A minibinder for a Kutzneria polyketide cyclase/dehydrase/lipid transport protein

A tryptophan, followed directly by a proline, marked the loop that ran along one side of this site. Beside the loop lay the face of a beta sheet, and together they formed the surface we examined on our target, a polyketide cyclase/dehydrase/lipid transport protein from Kutzneria. Every structure and binding outcome here came from computation, and none from measurement.

The target sequence was: MTEDDAGRPLIHWPAGFTPERADCFCHAETTVPAPPAVVFDVLTDVAAWPSWVPGVSAITHLGGPLRTQCTFDVDMRGERFEVLVAECRPPNRVGWTAIAAEVQVYQSWLLVAARPCTRVITEVVAVGPVAAAYRESRPSWSDNITRHWLHALGMLAEKKVRTS

The starting binder, 81 residues long, was: MDEEDRELAVEIFRFFLRRKVREYRRNGDPRRKRRYLRRLLFLLALRVSGGGDRDRFMRAFRDYLRSNGIDADAVLALAER

A model of the two together, with the target as the first chain:
């Protein structure tokens, strides 16, 4: 089950990381012409992120395939995030938390089969002084970053299907 | 329901707490140690102010710091500035 009775995505948030209490919240979704397993494999191939995820310049300390409690570091737009994978349920769900000096992010991904496509949903909450500053000065900035990531994922997953 | 979400939040907190305490213990530079203490306080502040189980986070923080020879009260005193 991926939605509640109102059609909202079933995303479980750690206590204190709910959209209602976050300094920033973003919901984004799209439909990708690829099966969930293809989309999931592209999304969770973290070692490849620097080649296609906008703003990501490096991945370090990645020990193997993504799974729950896997950790790694991401250099993104001049900031180092320490990442902990909180949930990984192929091919439908992955979520992680990431922390930097003055911000912590929780990001969740849902991949729902809509054959022959996948409905890809991501939601991000951010808390801390950096997130609060963006809410006040540039409230659409986090949406733009998230939508760029989602668009790039869709293009890459579709390309992978076409070349298979 | 709510208990599963609370357990997840505490496990995330413990993970980063352990990581920051390890960094604190490995650094001999007093200035770097103060920076790591402020990062510990940031983690705690996020959890306590976020509407979670404040007592659960505070207890985990104090217990873990004490077991590692870190004076939790001295660290918390930095938050009062």
């Amino acid at each position: 089950m991926t939605e509640d009775d109102a059609g909202r995505p079933l995303i479980h948030w750690p206590a204190g990381f709910t959209p209602e209490r976050a300094d920033c919240f973003c919901h984004a979704e799209t439909t990708v012409p690829a099966p969930p397993a293809v989309v999931f494999d592209v999304l969770t191939d973290v070692a490849a992120w620097p080649s296609w995820v906008p703003g990501v310049s490096a991945i370090t300390h990645l020990g193997g395939p993504l799974r729950t409690q896997c950790t790694f570091d991401v250099d993104m737009r001049g900031e180092r995030f320490e990442v902990l994978v909180a949930e990984c349920r192929p091919p439908n769900r992955v979520g992680w938390t990431a922390i930097a000096a003055e911000v912590q992010v929780y990001q969740s991904w849902l991949l729902v089969a809509a054959r022959p496509c996948t409905r890809v949903i991501t939601e991000v909450v951010a808390v801390g002084p950096v997130a609060a500053a963006y809410r006040e000065s540039r409230p659409s900035w986090s949406d733009n970053i998230t939508r760029h990531w989602l668009h790039a994922l869709g293009m890459l997953a579709e390309k992978k299907v076409r070349t298979s | 329901m709510d208990e599963e979400d609370r357990e997840l939040a505490v496990e995330i907190f413990r993970f980063f707490l352990r990581r920051k305490v390890r960094e604190y213990r490995r650094n001999g530079d007093p200035r770097r140690k103060r920076r790591y203490l402020r990062r510990l306080l940031f983690l705690l502040a996020l959890r306590v102010s976020g509407g979670g189980d404040r007592d659960r986070f505070m207890r985990a923080f104090r217990d873990y710091l004490r077991s590692n020879g870190i004076d939790a009260d001295a660290v918390l005193a930095l938050a009062e500035r």

The binder's first helix lay across the target's W13 and P14 loop and the sheet, while its second helix reached F17, Q104 and V127. Every swap was in the binder, and each variant was built on the current lead and compared with it.

1. With F16L in place, the target was predicted to be engaged less well than by the starting design. In helix 1, the phenylalanine had covered the target's E82, L84, T97 and I99. Leucine kept the greasy character but gave up the broad ring, perhaps leaving that patch underfilled, though the variant had no reliable pose to inspect. We kept the starting design.

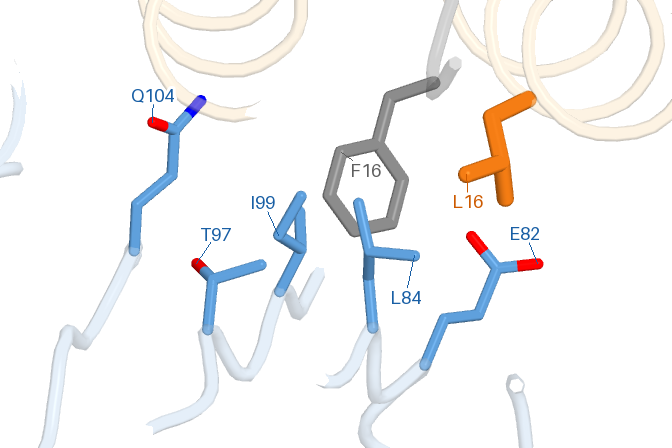
F16L near the target's E82, L84, T97 and I99, with the old side chain gray, the new one orange and target residues blue. Each close-up shows one of several predicted models, with close polar atoms joined by dashes; the text goes by what most predictions agree on, which may be fewer bonds.

2. After D5W/R47K, the binder was expected to bind more loosely, and the lead stood. D5 in helix 1 had rested against the target's W13 and made a backbone hydrogen bond with A15. R47 in helix 2 had touched F17 and hydrogen-bonded to Q104. Added bulk or the loss of arginine's flat tip might have mattered, but no dependable pose emerged.

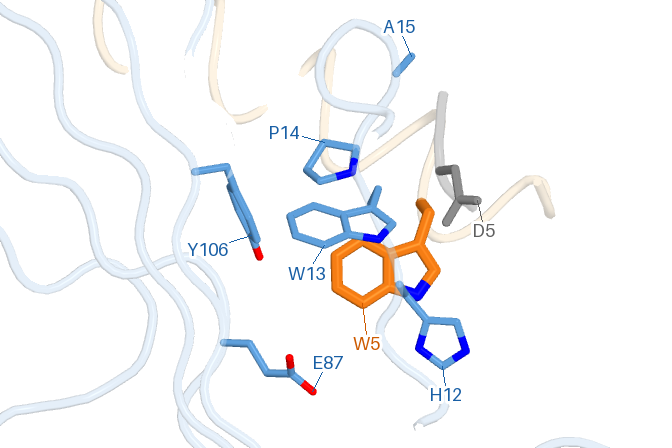
D5W beside the target's H12, W13, P14 and A15.

3. I12V/L46F was expected to weaken the complex, so it was dropped. I12 in helix 1 had nestled among the target's P14, T97 and Y106, and L46 in helix 2 had met Q104 and V127. Valine, one carbon shorter, may have left a gap between loop and sheet, but the pose was uncertain and the swaps came together.

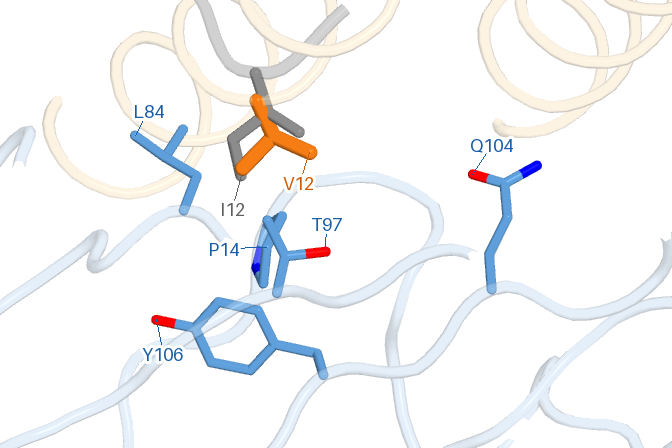
I12V near the target's P14, T97 and Y106.

4. Relative to the starting design, E4R/E11M made the predicted interaction stronger and became the current lead. Neither helix 1 glutamate had held a steady contact. Now R4 lay against the target's H12 and hydrogen-bonded to it, while M11 offered a flexible nonpolar chain to A86. The gain plausibly came from putting idle positions to work.

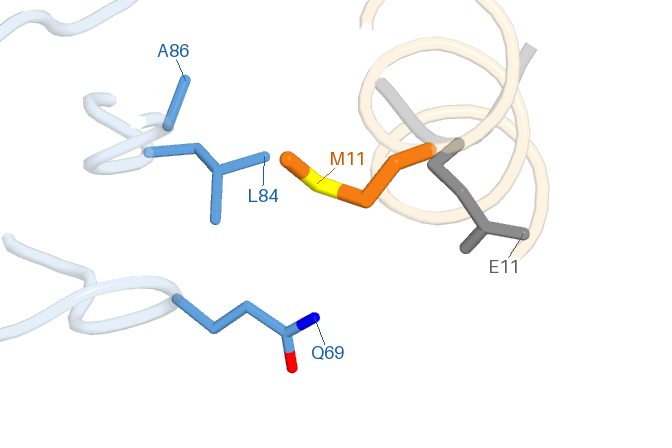
E11M facing the target's Q69, L84 and A86.

5. D5E/L46F came out about level with the current lead in predicted binding and was not kept. E5 reproduced the aspartate's contacts with the target's W13 and A15, as one would expect when the hydrogen bond belongs to the backbone. F46 retained F17 and V127 but lost Q104, so the larger ring found no new partner.

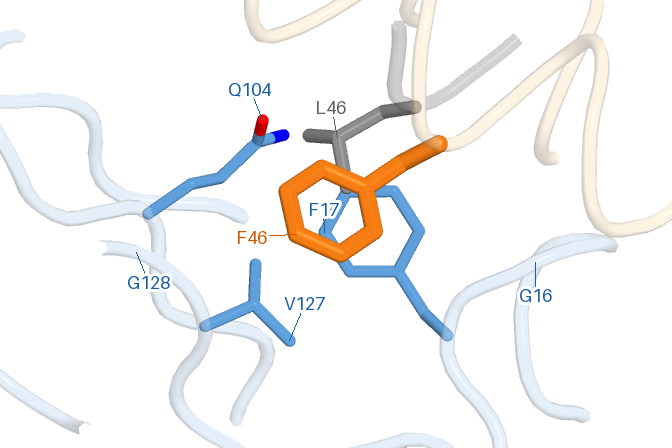
L46F near the target's F17, Q104 and V127.

6. D5E/L8M/R19Y/L46Q was computed to be roughly affinity-neutral, and the lead was unchanged. The pose shifted, although E5 held its place. In helix 1, M8 kept the target's P14 and exchanged A86 for H12 and Y106. Y19 traded salt bridges with D73 and E82 for a seat against E82, I99, A100 and A101. However, Q46 made no steady contact, and the binder's F16 slid off much of its patch. Gains and losses may have cancelled.

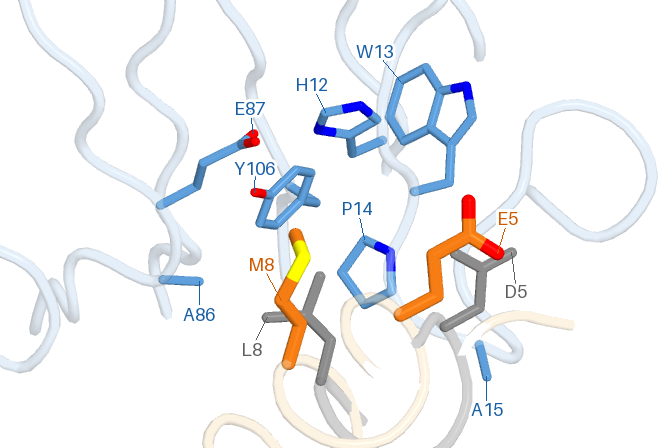
L8M and D5E near the target's H12, W13, P14, A15 and Y106.

7. With D5E/K20Y in place, the target was predicted to be engaged better, and both swaps went forward. E5 again preserved the existing loop contacts. In helix 1, K20 had formed a salt bridge with the target's E82, whereas Y20 both leaned against E82 and hydrogen-bonded to it. That made the tyrosine the likelier contributor, though it was not tested alone.

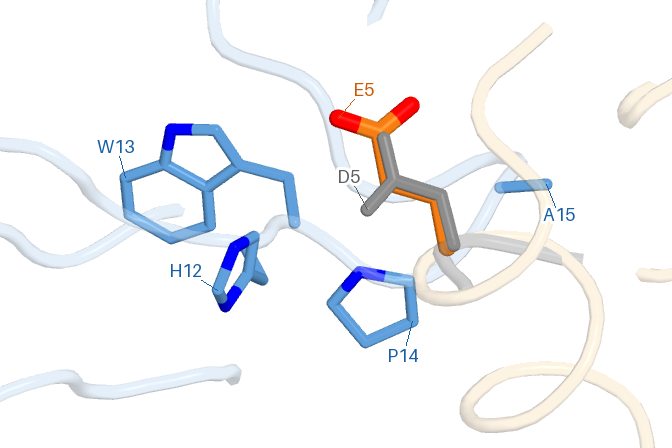
D5E alongside the target's W13, P14 and A15.

8. After F16Y/L46R, the binder was modelled as binding more loosely, and we kept the current lead. Y16 hydrogen-bonded to the target's T97 and touched I99 and Q104, but left L84. R46 abandoned Q104 and V127 for G16 and the backbone of R21. The pose moved and the binder's Y20 lost E82, so the new hydrogen bonds apparently failed to repay what was displaced.

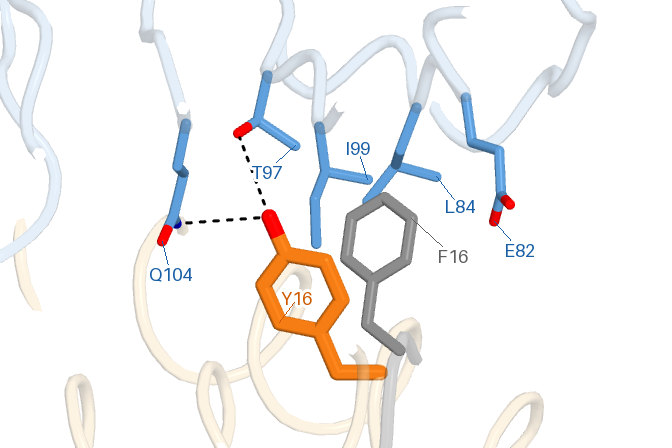
F16Y among the target's L84, T97, I99 and Q104.

9. F16D/R19Y was expected to strengthen the complex and became the new lead. D16 gave up the ring's contacts with the target's L84, T97 and I99 and hydrogen-bonded to Q104. Y19 replaced its E82 salt bridge by lying across E82, I99, A100 and A101, with a hydrogen bond to the A101 backbone. The binder's F15 also gained E82 and V83. Since leucine at 16 had fared worse, shrinking was an incomplete explanation; a short polar residue may have suited the arrangement that Y19 favored.

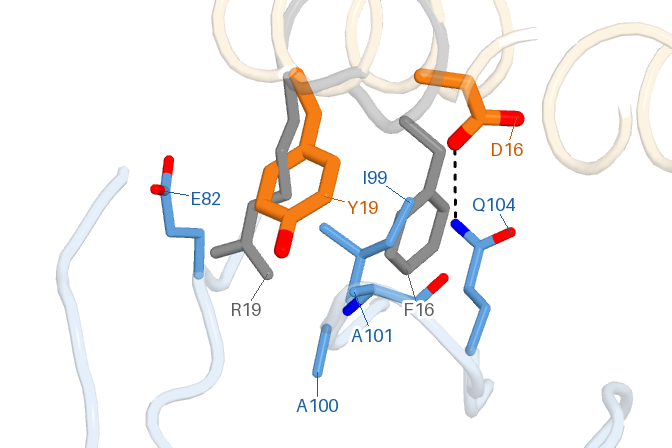
R19Y and F16D near the target's E82, I99, A101 and Q104, with the old binder laid onto the new pose.

10. Relative to the current lead, Y19W/S49W made the predicted interaction far weaker and was discarded. W19 covered the same target residues as tyrosine but lost the hydrogen bond to A101. In helix 2, S49 had hydrogen-bonded to the target's R21 through both side chain and backbone, whereas W49 only grazed it. Helix 1 also lost contacts with H12 and W13.

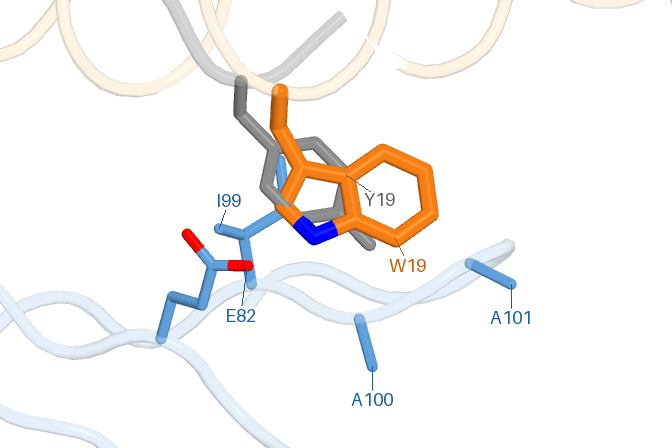
Y19W against the target's E82, I99, A100 and A101.

11. R22S/S49A came out far looser than the current lead in the prediction and was also set aside. In helix 1, S22 lost the arginine's salt bridge with the target's E82. A49, lacking a hydroxyl, scarcely reached R21, and the H12 and W13 contacts slipped again. Both replacements of S49 had now accompanied large losses, suggesting an anchoring role, though each came with another swap.

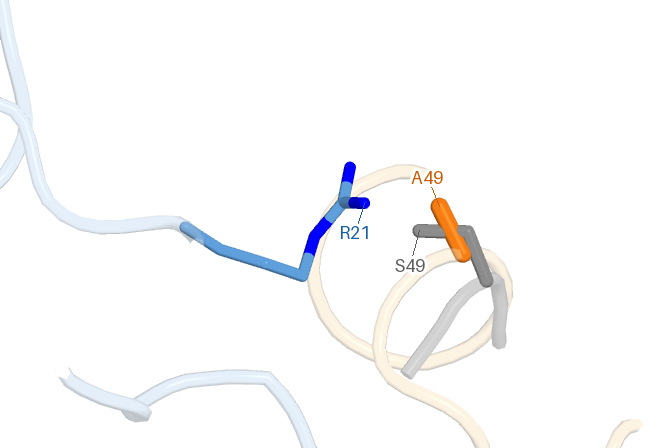
S49A beside the target's R21.

12. L8M was computed to enhance affinity and was carried forward. Leucine had touched the target's H12, P14 and A86, and methionine kept them all while extending to Y106. Its longer, unbranched chain probably fitted the junction of loop and sheet better. Unlike variant 6, this one isolated the swap.

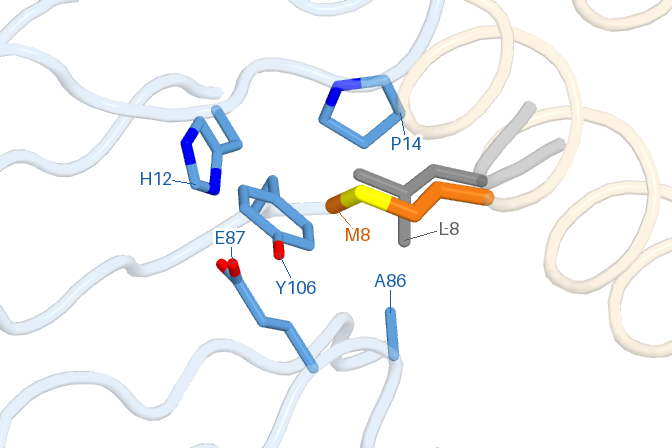
L8M among the target's H12, P14, A86 and Y106.

13. With L46Y/G50E in place, the target was predicted to be engaged far less well, and the lead stayed. Y46 kept the target's G16 but exchanged V127 for R21. G50 in helix 2 had only skimmed A15, G16 and R21, while E50 pressed against G16 and formed a salt bridge with R21. Yet the binder's E5 lost its hydrogen bonds to the loop, hinting that the added bulk disturbed the fit.

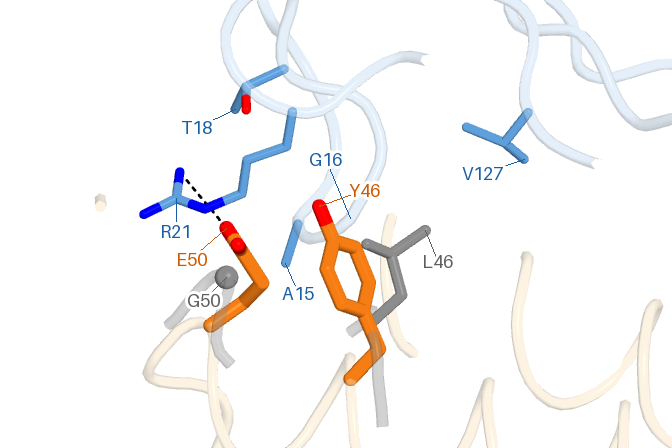
L46Y and G50E near the target's G16, R21 and V127.

14. After I12K/R18Y/Y19W/R39M, the binder was expected to bind far more loosely, and no swap was kept. I12 had occupied a largely nonpolar niche formed by the target's P14, A86, T97 and Y106, an unlikely home for lysine's charge. Y19 had bonded to A101, R18 had brushed E82, and R39 in helix 2 had met P129. Without a trustworthy pose, the cause remained open.

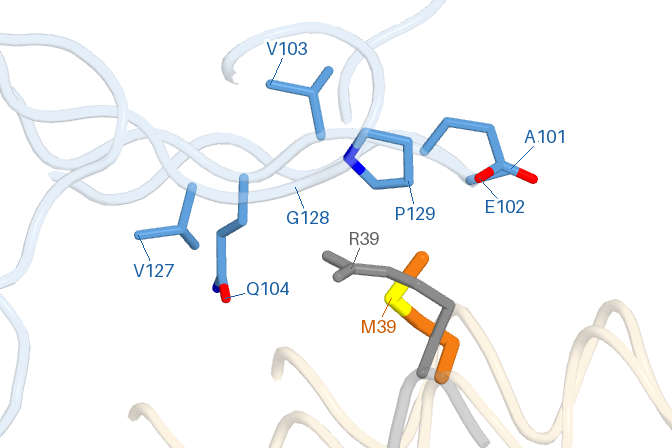
R39M near the target's E102, V103 and P129, with the variant laid onto the earlier design's pose.

15. M1F/Y20F/L46F/R47F was expected to strengthen the complex and became the current lead. At the binder's N terminus, F1 extended methionine's contact with the target's A15 to G16 and T18. F46 added F17 and R21 to G16 and V127, with a backbone hydrogen bond to R21. F20 kept I99 and F47 kept F17, although both shed hydrogen bonds. Broader ring contact with the loop may have outweighed those losses, but L46F had brought no gain in earlier combinations and could not take the credit alone.

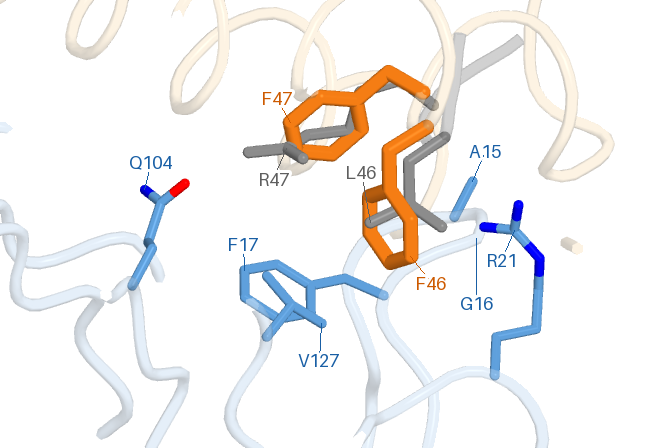
L46F and R47F near the target's G16, F17, R21 and V127.

16. Relative to the current lead, A9G/S67A made the predicted interaction far weaker and was rejected. In helix 1, A9 had fitted against the target's P14 and A15, which glycine hardly reached. Position 67 in helix 3 had no steady contact before or after. Losing the methyl group, along with glycine's tendency to loosen a helix, was the likelier explanation.

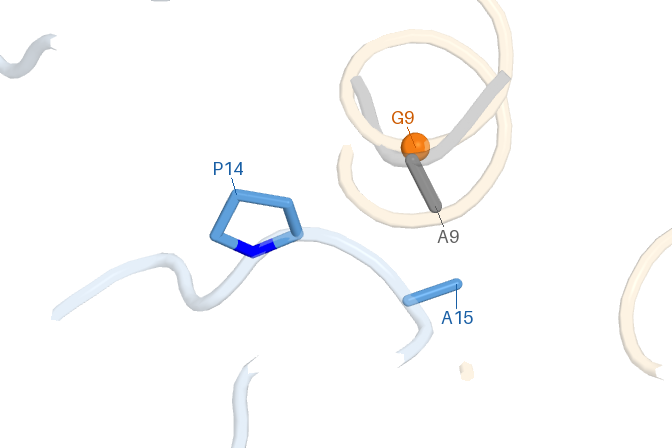
A9G opposite the target's P14 and A15.

The overall best was variant 15, predicted to bind far better than the start, with a confidently modelled interface. It carried M1F/E4R/D5E/L8M/E11M/F16D/R19Y/K20F/L46F/R47F.

Its sequence was: FDEREREMAVMIFRFDLRYFVREYRRNGDPRRKRRYLRRLLFLLAFFVSGGGDRDRFMRAFRDYLRSNGIDADAVLALAER

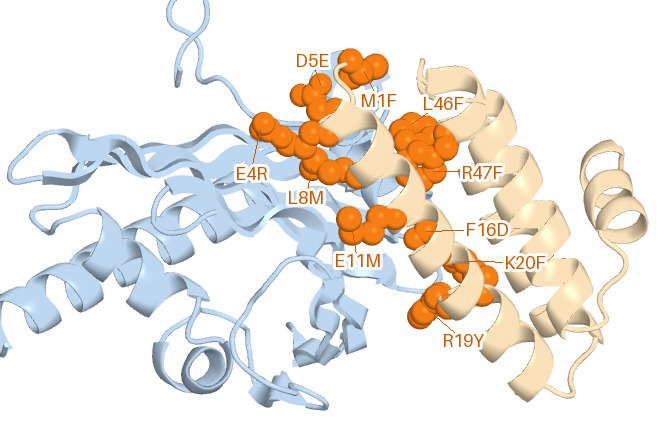
The whole final complex, with the target pale blue, the binder pale orange and side chains that differ from the start as orange spheres.

So what did this target want? The predictions favored a close nonpolar fit around its P14, from methionine at binder position 8, alanine at 9 and isoleucine at 12, with M11 and F15 covering the sheet around the target's L84. They favored tyrosine at 19, bonded to the target's A101 backbone, together with aspartate at 16 facing Q104. Along the target's loop, the best design used phenylalanines at 1, 46 and 47 and small residues at 49 and 50. At the edges, the binder's R4, R22 and S49 supplied polar links to the target's H12, E82 and R21.

The predictions argued against shrinking position 9, shortening or charging 12, replacing Y19 with tryptophan, removing the serine at 49, or putting bulk at 5 or 50. Those cautions rested on combined swaps, so each was an inference. New salt bridges or hydrogen bonds did not ensure a predicted gain when the surrounding fit was lost.